Binding an arginine-rich patch on an ArsR/SmtB family transcription factor

This site asks a binder to handle charged and nonpolar surface at once. Spread over helices, strands and loops, it mixes long, flexible arginines with acidic residues and exposed hydrophobic side chains. Covering any of the charged groups strips away water that the binder has to make up for. The target is an ArsR/SmtB family transcription factor from Alphaproteobacteria, possibly one domain of it, and the binder is an antibody Fv. All structures and binding outcomes here are computed rather than measured.

Target sequence: MRTPNHLVRELEADARAAADLLRVLANEHRLLVLCALRTGELSVGQLAERVGLSQSALSQHLARLRSDRIVSTRRQGQTIFYGIADPDALSLVEALAGVMQRRREGR

Starting design: VH: EVQLQQSGVELVRAGSSVKMSCKASGYTFTEYVMNWVKQRPGQGLEWIGYNDPQRDTTAYNEKFKGKTTLTVDKSSSTAYMQLRSLTSEDSAVYFCARSLTPENVGAFGYWGQGTTLTVSS VL: DIQMTQIPSSLSASLGDRVSISCRASQDVSKFFNWYQQKPDGTIKLLIYFASNLQSGVPSRFSGSGSGTDYSLTISNLEQEDIATYFCQQFNRKPRTFGGGTKLEIK

Structure prediction before any mutation:
Amino acid sequence: MRTPNHLVRELEADARAAADLLRVLANEHRLLVLCALRTGELSVGQLAERVGLSQSALSQHLARLRSDRIVSTRRQGQTIFYGIADPDALSLVEALAGVMQRRREGR
Amino acid sequence: EVQLQQSGVELVRAGSSVKMSCKASGYTFTEYVMNWVKQRPGQGLEWIGYNDPQRDTTAYNEKFKGKTTLTVDKSSSTAYMQLRSLTSEDSAVYFCARSLTPENVGAFGYWGQGTTLTVSS
Amino acid sequence: DIQMTQIPSSLSASLGDRVSISCRASQDVSKFFNWYQQKPDGTIKLLIYFASNLQSGVPSRFSGSGSGTDYSLTISNLEQEDIATYFCQQFNRKPRTFGGGTKLEIK
């Protein structure tokens, strides 16, 4: 079991990496993509429909998420599926959902 | 085709150091993470750590931080693992394993044949 | 560290049989979970990644399933070449950890 001071020192040491992860998530459309992928893989067409973007606009966001290793692709026949590749990104999206629920309830 | 050719059998004395190699071919070496895994006889597999030549970073299982140094030589597409202060607990087969894709770094898609290390007293 | 418990530790089956190997994680790994095969000569290959995706070149008689903490590998129509030790592995958290292995023999 860790003490509060130990946790603070660890976060300070990880600050750059934490900020980099948060920067990737600091976009409405990228958050919607990760939310859609939370429970499993989706094709580009399925993601575009869920997020409400053209495939070209979605492609830009997927390229950013892929380059930061937040998502990965799997080819099945002629279809490319996207899924969350970073378990920390998944955890963070789930934590954020909880925070936002608390904020809604406190209104 | 992806191939990982590991260096040969090592028989070394306790207290010394050893450096083993993993030569990669059939892909762009710097795009993928290289993992190292230990297997002692009659025991399971232990993840040692990885080197990420794209980002020039290394990550270690805490258990191995003082024991191992992971390096790469990009010009020869070769990963290296050095073990120091050898004891009988270090006697094992050591594998290098490349990540499945550039993004999926936690699945070990391709494995070397293993290097057997025997540490004698 | 996440403990990975494989059951059984060994099993013996006949050609043509269907067998299943269980792996339980000490905490939720959210399908960040793989299966590997180690042949008697010591060589290792990836069979299944993200709990259920079949790696290229792996026969379709292999399948993976599970979620949360409970995962399984199923081999249908057992063949002689399936004599091996099978390992589960999680990558939800560092350090990445493996199960203790299941040794499969053909009787």
């Amino acid at each position: 079991m860790r003490t509060p001071n130990h946790l603070v020192r660890e976060l300070e040491a990880d600050a750059r990496a934490a900020a980099d992860l948060l920067r990737v998530l600091a976009n409405e459309h990228r958050l919607l993509v990760l939310c859609a992928l939370r429970t499993g893989e989706l094709s580009v067409g399925q993601l575009a429909e869920r997020v409400g973007l053209s495939q070209s606009a979605l492609s830009q966001h997927l390229a950013r998420l892929r380059s930061d290793r937040i998502v990965s692709t799997r080819r099945q026949g002629q279809t490319i599926f996207y899924g969350i590749a970073d378990p920390d990104a998944l955890s963070l999206v789930e934590a954020l959902a909880g925070v936002m629920q608390r904020r809604r309830e406190g209104r | 085709e992806v191939q990982l050719q590991q260096s040969g059998v090592e028989l070394v004395r306790a207290g010394s150091s050893v450096k083993m190699s993993c030569k990669a071919s059939g892909y762009t070496f710097t795009e993928y993470v290289m993992n190292w895994v230990k297997q002692r006889p009659g025991q399971g597999l232990e993840w040692i750590g990885y080197n990420d030549p794209q980002r020039d970073t290394t990550a270690y299982n805490e258990k191995f931080k003082g024991k191992t140094t992971l390096t790469v030589d990009k010009s020869s597409s070769t990963a290296y693992m050095q073990l120091r202060s050898l004891t009988s607990e270090d006697s094992a087969v050591y594998f290098c394993a490349r990540s499945l894709t550039p993004e999926n770094v936690g699945a070990f898609g391709y494995w070397g044949q293993g290097t057997t290390l025997t540490v004698s007293s | 560290d996440i403990q990975m418990t494989q059951i059984p530790s060994s099993l013996s089956a006949s050609l043509g049989d269907r067998v299943s190997i269980s792996c339980r994680a000490s905490q939720d790994v959210s399908k960040f979970f793989n299966w590997y095969q180690q042949k008697p000569d010591g060589t290792i290959k990836l069979l299944i990644y993200f709990a259920s995706n079949l790696q290229s070149g792996v026969p379709s008689r292999f399948s993976g399933s599970g979620s949360g903490t409970d995962y399984s590998l199923t081999i249908s129509n057992l063949e002689q070449e399936d004599i091996a030790t099978y390992f589960c592995q999680q990558f939800n958290r560092k350090p990445r950890t493996f199960g203790g292995g299941t040794k499969l023999e053909i009787k």

Numbering runs sequentially along each chain and follows no antibody scheme. Binder residues are labelled heavy-chain or light-chain, and all others belong to the target. Each mutant is made from, and compared with, the baseline, meaning the best design so far.

In the starting model, the heavy chain gathers around Arg69, which forms a salt bridge with heavy-chain Asp52 and hydrogen bonds with heavy-chain Gln54 and the backbone of heavy-chain Pro102. The light chain covers the stretch from Ile84 to Leu90, along with Glu41 and Arg74.

1. The first mutant combines heavy-chain V33Y/E103W with light-chain N53Y. Heavy-chain Val33 grazes Arg69, heavy-chain Glu103 lies against Arg66, Arg69 and Ser72, and light-chain Asn53 hydrogen-bonds to Glu41 and touches Arg74. The model suggests that these edits severely hinder recognition of the target. No reliable complex emerges, and the baseline stands. The added aromatic rings may crowd the interface, but their effects cannot be separated.

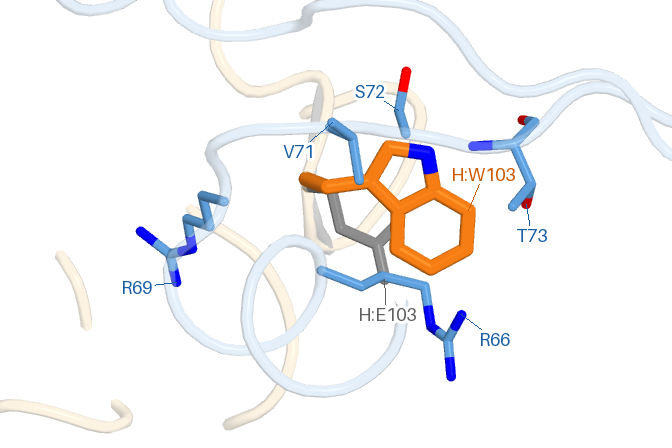
Heavy-chain E103W is overlaid on the baseline pose near Arg66, Arg69 and Ser72, with the old side chain gray, the new one orange and target residues blue. Dashes in these pictures mark polar contacts in a single prediction; the text goes by what most predictions agree on, which may be fewer bonds.

2. Heavy-chain R55V/E103W is paired with light-chain F50M. Besides Glu103's contacts, this involves heavy-chain Arg55, which hydrogen-bonds to the Ser67 backbone and lies along Arg69 despite their like charges, and light-chain Phe50, which covers Ala85. Swapping these in is expected to leave a far weaker binder, with no dependable pose. Valine cannot supply arginine's side-chain hydrogen bond, though any of the edits could be responsible.

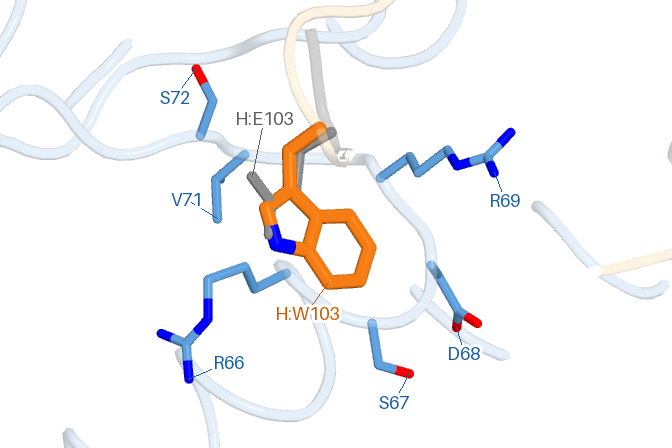
Heavy-chain E103W is overlaid on the baseline pose beside Arg66, Ser67, Arg69 and Ser72.

3. Heavy-chain D52Y/R55P comes with light-chain F32Y. Heavy-chain Asp52 and Arg55 hold Arg69 and Ser67, while light-chain Phe32 spans Ile84, Ala85, Asp86, Pro87 and Leu90. Compared with the baseline, this mutant is predicted to lose much of its affinity, and its placement is uncertain. The heavy-chain edits remove a salt bridge and a hydrogen bond, so the result says little about the extra hydroxyl on the light-chain ring.

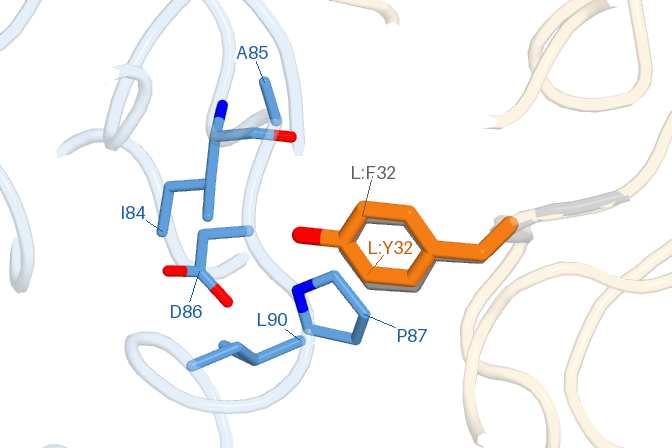
Light-chain F32Y is overlaid on the baseline pose against Ile84, Ala85, Asp86, Pro87 and Leu90.

4. Heavy-chain E103R reverses the charge of the residue lying against Arg66, Arg69 and Ser72. The computed verdict is strongly unfavorable, and the model cannot settle on a complex. Although the glutamate makes no salt bridge in the baseline, it sits beside target arginines, and a positive side chain there probably meets repulsion.

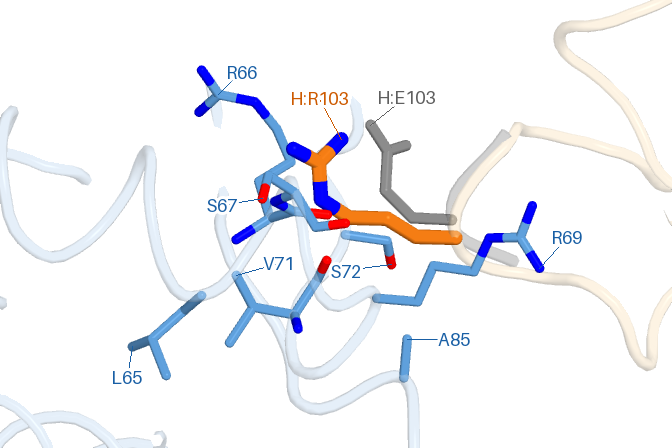
Heavy-chain E103R is overlaid on the baseline pose near Arg66, Arg69 and Ser72.

5. Heavy-chain D52Q replaces the salt-bridge partner of Arg69 with a longer, neutral amide. The predicted effect on binding is a large reduction, with no trustworthy pose. Glutamine can hydrogen-bond but cannot offset the arginine's charge, and its extra length may also fit poorly.

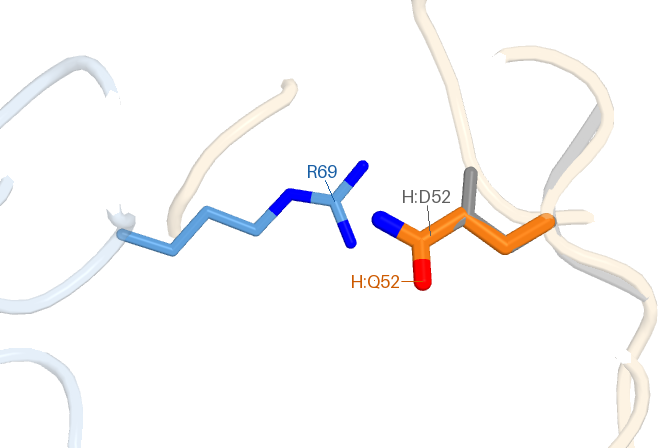
Heavy-chain D52Q is overlaid on the baseline pose next to Arg69.

6. Heavy-chain P102W/E103K is joined by light-chain F32L. Heavy-chain Pro102 hydrogen-bonds to Arg69 through its backbone, Glu103 beside it meets Arg66, Arg69 and Ser72, and light-chain Phe32 covers the Ile84 to Leu90 patch. Under these edits, modelled binding is far worse and no clear pose forms. Lysine repeats the charge reversal of mutant 4, which might suffice, leaving the other edits unjudged.

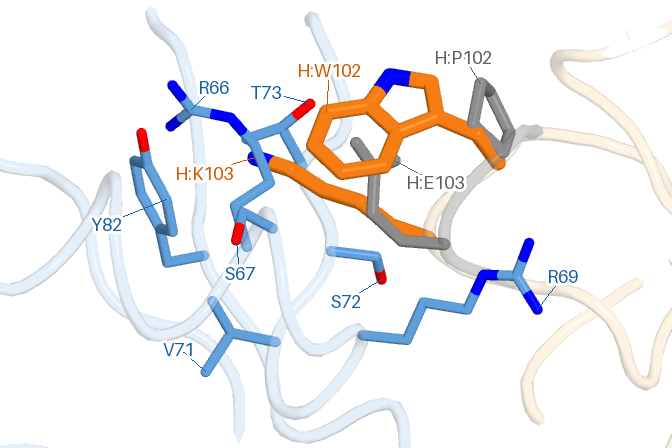
Heavy-chain P102W/E103K is overlaid on the baseline pose near Arg66, Arg69 and Ser72.

7. Light-chain S30R lengthens a CDR-L1 residue that only brushes Leu90. The model suggests that this enhances recognition of the target. The arginine lies along Leu90, hydrogen-bonds to Ser91 and the Pro87 backbone, and forms a salt bridge with Glu94, while light-chain Phe32 loses touch with Ala85. The gain probably comes from using the whole side chain: a nonpolar stem for the leucine and a charged tip for the polar groups around it. This mutant becomes the baseline.

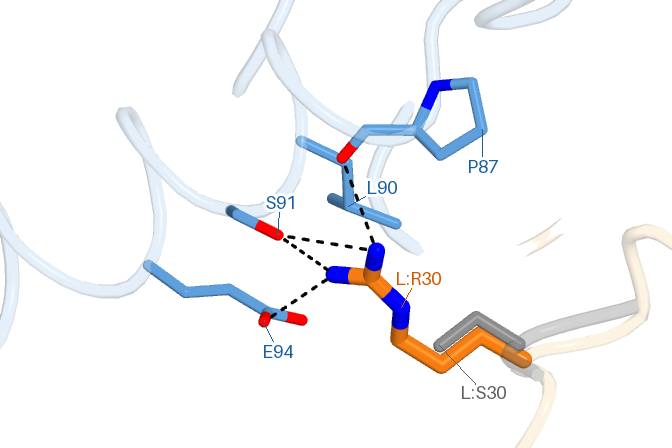
Light-chain S30R is shown with Pro87, Leu90, Ser91 and Glu94.

8. Light-chain F32A/N53L/F91M alters the ring over Ile84, Asp86, Pro87 and Leu90, the amide facing Glu41 and Arg74, and a CDR-L3 ring that skims Ala85 and Pro87. The swap is expected to give a much weaker binder, and no credible complex results. Lost aromatic cover around Pro87 is a plausible cause, though the loss of the Glu41 hydrogen bond is mixed in with it.

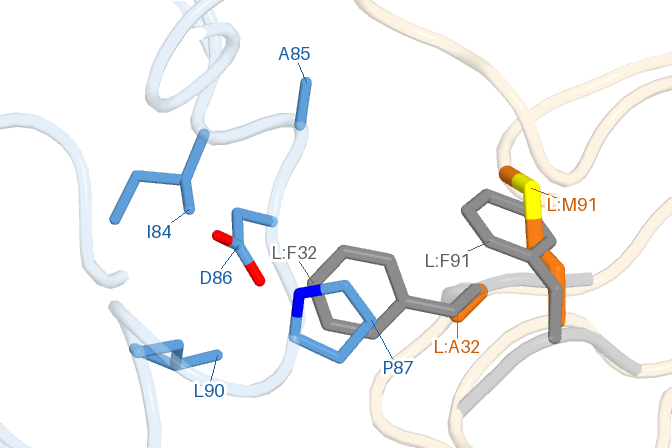
Light-chain F32A/F91M is overlaid on the baseline pose near Ile84, Ala85, Asp86, Pro87 and Leu90.

9. Light-chain F32N puts a small amide in place of the ring resting on Ile84, Asp86, Pro87 and Leu90. Relative to the baseline, it is predicted to reduce affinity sharply, leaving the pose unresolved. This single edit shows that the position matters in the model. The largely nonpolar patch probably needs a broad hydrophobic face, which asparagine lacks.

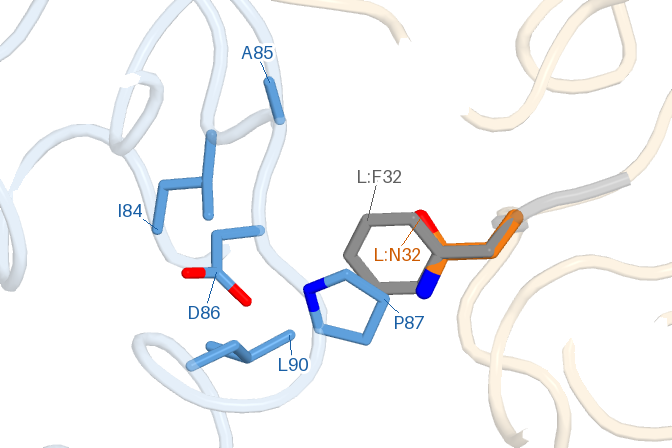
Light-chain F32N is overlaid on the baseline pose beside Ile84, Asp86, Pro87 and Leu90.

10. Heavy-chain P102R/E103D is combined with light-chain F33L. Heavy-chain Pro102 has the backbone bond to Arg69, heavy-chain Glu103 touches Arg66, Arg69 and Ser72, and light-chain Phe33 has no consistent target contact. The computed verdict is essentially no effect, so the baseline stays. Heavy-chain Asp103 forms a salt bridge with Arg66 and keeps Ser72, while heavy-chain Arg102 retains the backbone bond but brings a positive charge near Arg66. Light-chain Leu33 stays off the target, and light-chain Phe32 trades Asp86 for Ala85. Gains and costs may cancel, but a shorter acid seems acceptable in this combination.

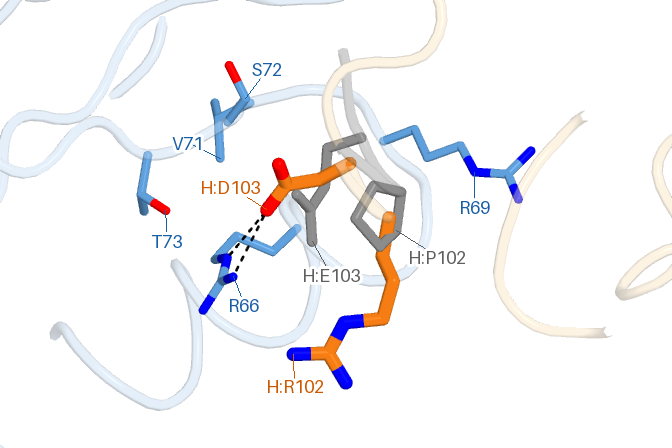
Heavy-chain P102R/E103D is shown with Arg66, Arg69 and Ser72.

11. Heavy-chain E103H sets an imidazole where the glutamate meets Arg66, Arg69 and Ser72. Judged against the baseline, the predicted effect on binding is a reduction. Histidine still touches Arg66 and Ser72 but not Arg69, and light-chain Phe32 regains Ala85. A mostly neutral side chain probably forfeits the acid's attraction to the arginines while avoiding the repulsion inferred for E103R.

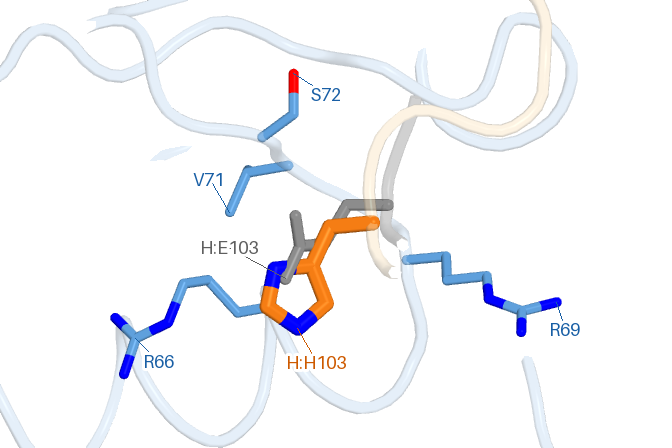
Heavy-chain E103H is shown with Arg66, Arg69 and Ser72.

12. Light-chain F50E replaces the CDR-L2 ring covering Ala85 with a carboxylate. Under this edit, predicted binding is much worse, and the model finds no convincing arrangement. Alanine's methyl group offers a charge nothing to pair with, so the likely cost is burying an acid as well as losing nonpolar contact.

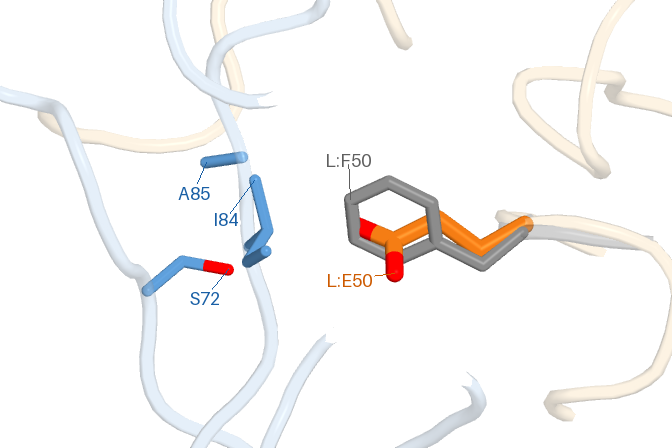
Light-chain F50E is overlaid on the baseline pose near Ser72, Ile84 and Ala85.

13. Heavy-chain E31K/L100N/P102R changes a glutamate that grazes Arg69, a leucine with no lasting target contact, and the proline whose backbone bonds to Arg69. The model suggests that the set enhances recognition, and it becomes the baseline. The edited positions contact the target much as before: heavy-chain Lys31 grazes Arg69, Asn100 stays clear and Arg102 keeps the backbone bond. Elsewhere, light-chain Phe32 recovers Ala85, light-chain Phe91 settles onto Pro87, and heavy-chain Glu103 loses Arg69. These contacts do not clearly explain the gain. A shift in loop shape is possible, and no single edit can take the credit.

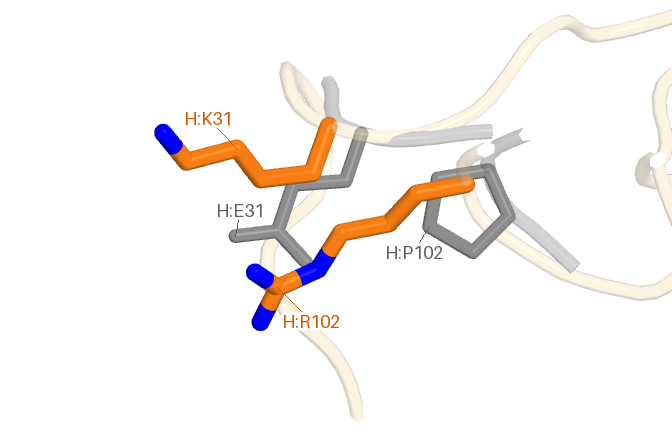
Heavy-chain E31K/P102R is shown, with no target residue close enough to be drawn.

14. Heavy-chain E103I puts a branched hydrocarbon in place of the glutamate, which now touches Arg66 and Ser72. The swap is expected to leave a weaker binder. Isoleucine keeps those contacts and adds Arg69, while heavy-chain Arg55 moves its hydrogen bond from the Ser67 backbone to that of Asp68. Extra contact does not rescue the mutant, which again suggests that negative charge is what this position contributes.

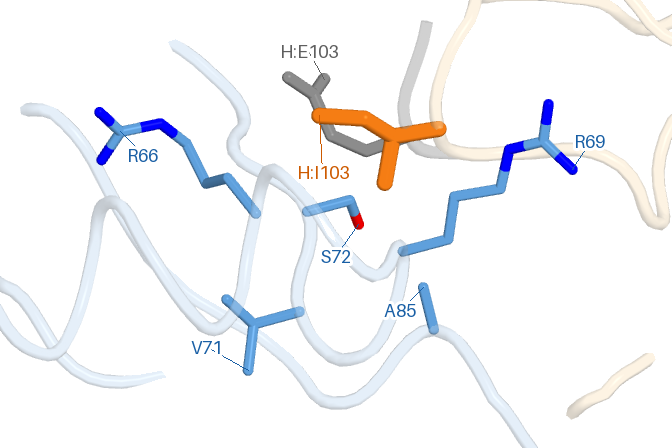
Heavy-chain E103I is shown with Arg66, Arg69 and Ser72.

15. Heavy-chain V33A/D52L comes with light-chain F50G. The old side chains graze Arg69, form a salt bridge with it and cover Ala85, respectively. Compared with the baseline, the mutant is predicted to have reduced affinity. Heavy-chain Leu52 rests against Arg69, while heavy-chain Ala33 and light-chain Gly50 make no consistent contact. Heavy-chain Arg55 and Val105 stop lying against Arg69, and light-chain Phe32 leaves Ala85. New hydrogen bonds join the heavy-chain Lys31 backbone to Arg69 and heavy-chain Arg102 to the Arg66 backbone, although Arg102 also nears the like charge of Arg69. These bonds may cushion the losses, since a pose survives here without the salt bridge or the ring.

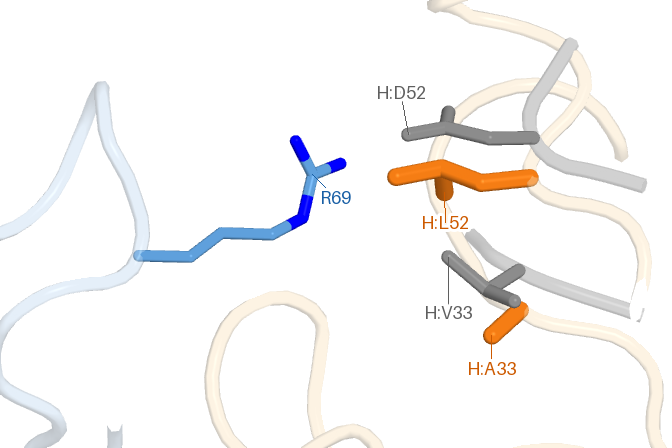
Heavy-chain V33A/D52L is shown with Arg69.

16. Heavy-chain V33N is paired with light-chain Y49F/F91L. Heavy-chain Val33 skims Arg69, light-chain Tyr49 in the framework lies against Arg74, and light-chain Phe91 rests on Pro87. The computed verdict is strongly unfavorable. Heavy-chain Asn33 gains a hydrogen bond to Arg69 and heavy-chain Val105 reaches Ala85, but light-chain Phe49 and Leu91 only brush their partners. In the heavy chain, Arg55 loses its bond to Ser67, Arg102 its bond to Arg69, and Glu103 its contact with Arg66. The new bond appears to be poor compensation for this wider loosening, whichever edit causes it.

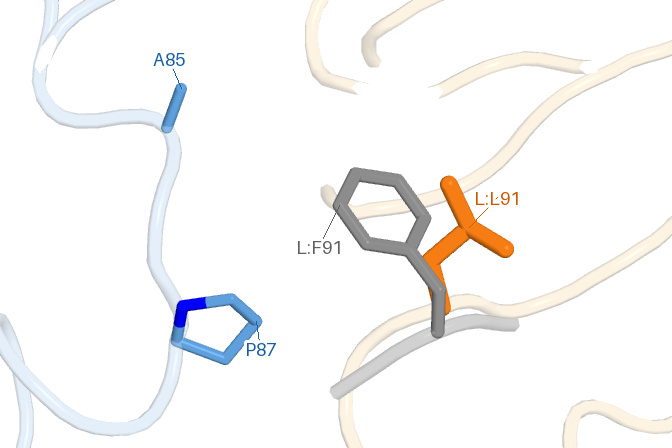
Light-chain F91L is shown with Ala85 and Pro87.

17. Light-chain R30Q/F50Y/F91I changes the arginine that engages Pro87, Leu90, Ser91 and Glu94, together with the rings on Ala85 and Pro87. The predicted effect on binding is a large reduction, and no reliable pose remains. Glutamine cannot keep the Glu94 salt bridge, but the design also had a pose before that bridge existed, so the ring edits probably contribute.

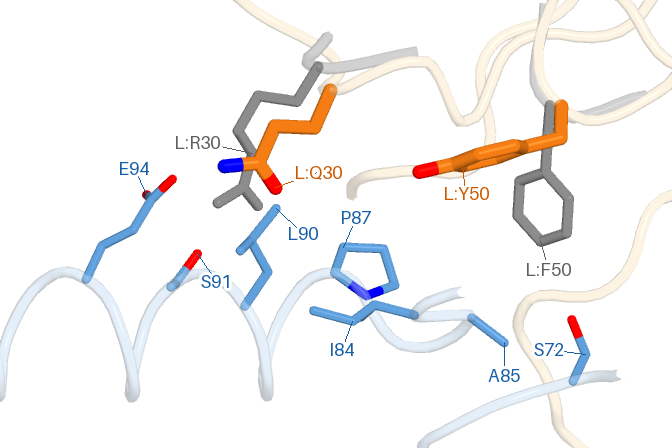
Light-chain R30Q/F50Y is overlaid on the baseline pose near Ala85, Pro87, Leu90, Ser91 and Glu94.

18. Light-chain N53F replaces the amide that hydrogen-bonds to Glu41 and touches Arg74. Under this edit, modelled binding is about the same, and the baseline is kept. The ring lies against both residues, and heavy-chain Arg55 adds a hydrogen bond to the Asp68 backbone. Broader contact may offset the lost Glu41 bond, which suggests that this bond is replaceable.

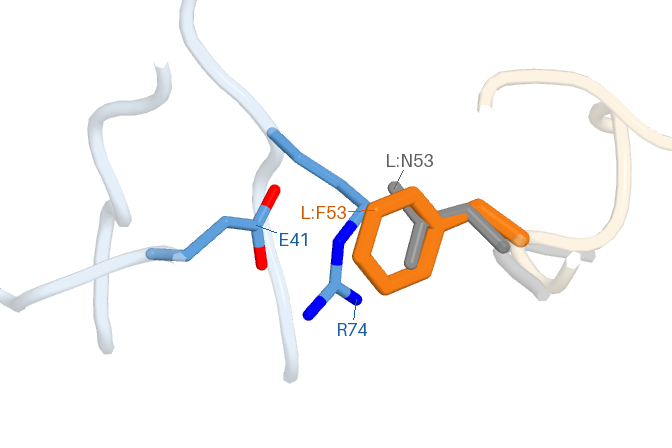
Light-chain N53F is shown with Glu41 and Arg74.

The best design is mutant 13, which carries light-chain S30R and heavy-chain E31K/L100N/P102R. It is predicted to bind far better than the starting design, and the model is confident of its interface.

Final design: VH: EVQLQQSGVELVRAGSSVKMSCKASGYTFTKYVMNWVKQRPGQGLEWIGYNDPQRDTTAYNEKFKGKTTLTVDKSSSTAYMQLRSLTSEDSAVYFCARSNTRENVGAFGYWGQGTTLTVSS VL: DIQMTQIPSSLSASLGDRVSISCRASQDVRKFFNWYQQKPDGTIKLLIYFASNLQSGVPSRFSGSGSGTDYSLTISNLEQEDIATYFCQQFNRKPRTFGGGTKLEIK

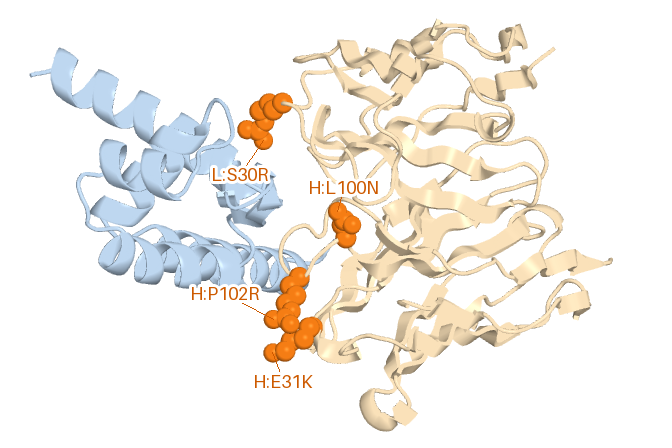
The whole final complex is shown with the target pale blue, the binder pale orange and the side chains that differ from the start as orange spheres.

Around Arg66 and Arg69, the predictions favor well-placed acids. Heavy-chain position 52 does best with an aspartate paired to Arg69. Heavy-chain 103 prefers glutamate, with aspartate tolerated in one combination; histidine and isoleucine lower predicted binding, and arginine lowers it much more. This preference is local, since the final design has basic residues at heavy-chain 31, 55 and 102. Position 102 bonds to Arg69 through its backbone, whether it is proline or arginine. Heavy-chain Arg55 and Val105 also lie against Arg69, but neither is tested alone.

From Ile84 to Leu90, the predictions favor nonpolar aromatic cover from light-chain Phe32, Phe50 and Phe91. Single edits support the first two, whereas Phe91 changes only alongside other edits. At the end of this patch, an arginine at light-chain 30 lies along Leu90 and reaches Ser91 and Glu94, giving the only predicted gain traceable to one edit. Near Glu41 and Arg74, light-chain 53 accepts asparagine or phenylalanine, with light-chain Tyr49 resting on Arg74 beside it.

The predictions argue against positive charge at heavy-chain 103, against giving up the Asp52 salt bridge on that chain, and against small polar or acidic replacements for the light-chain rings at 32 and 50.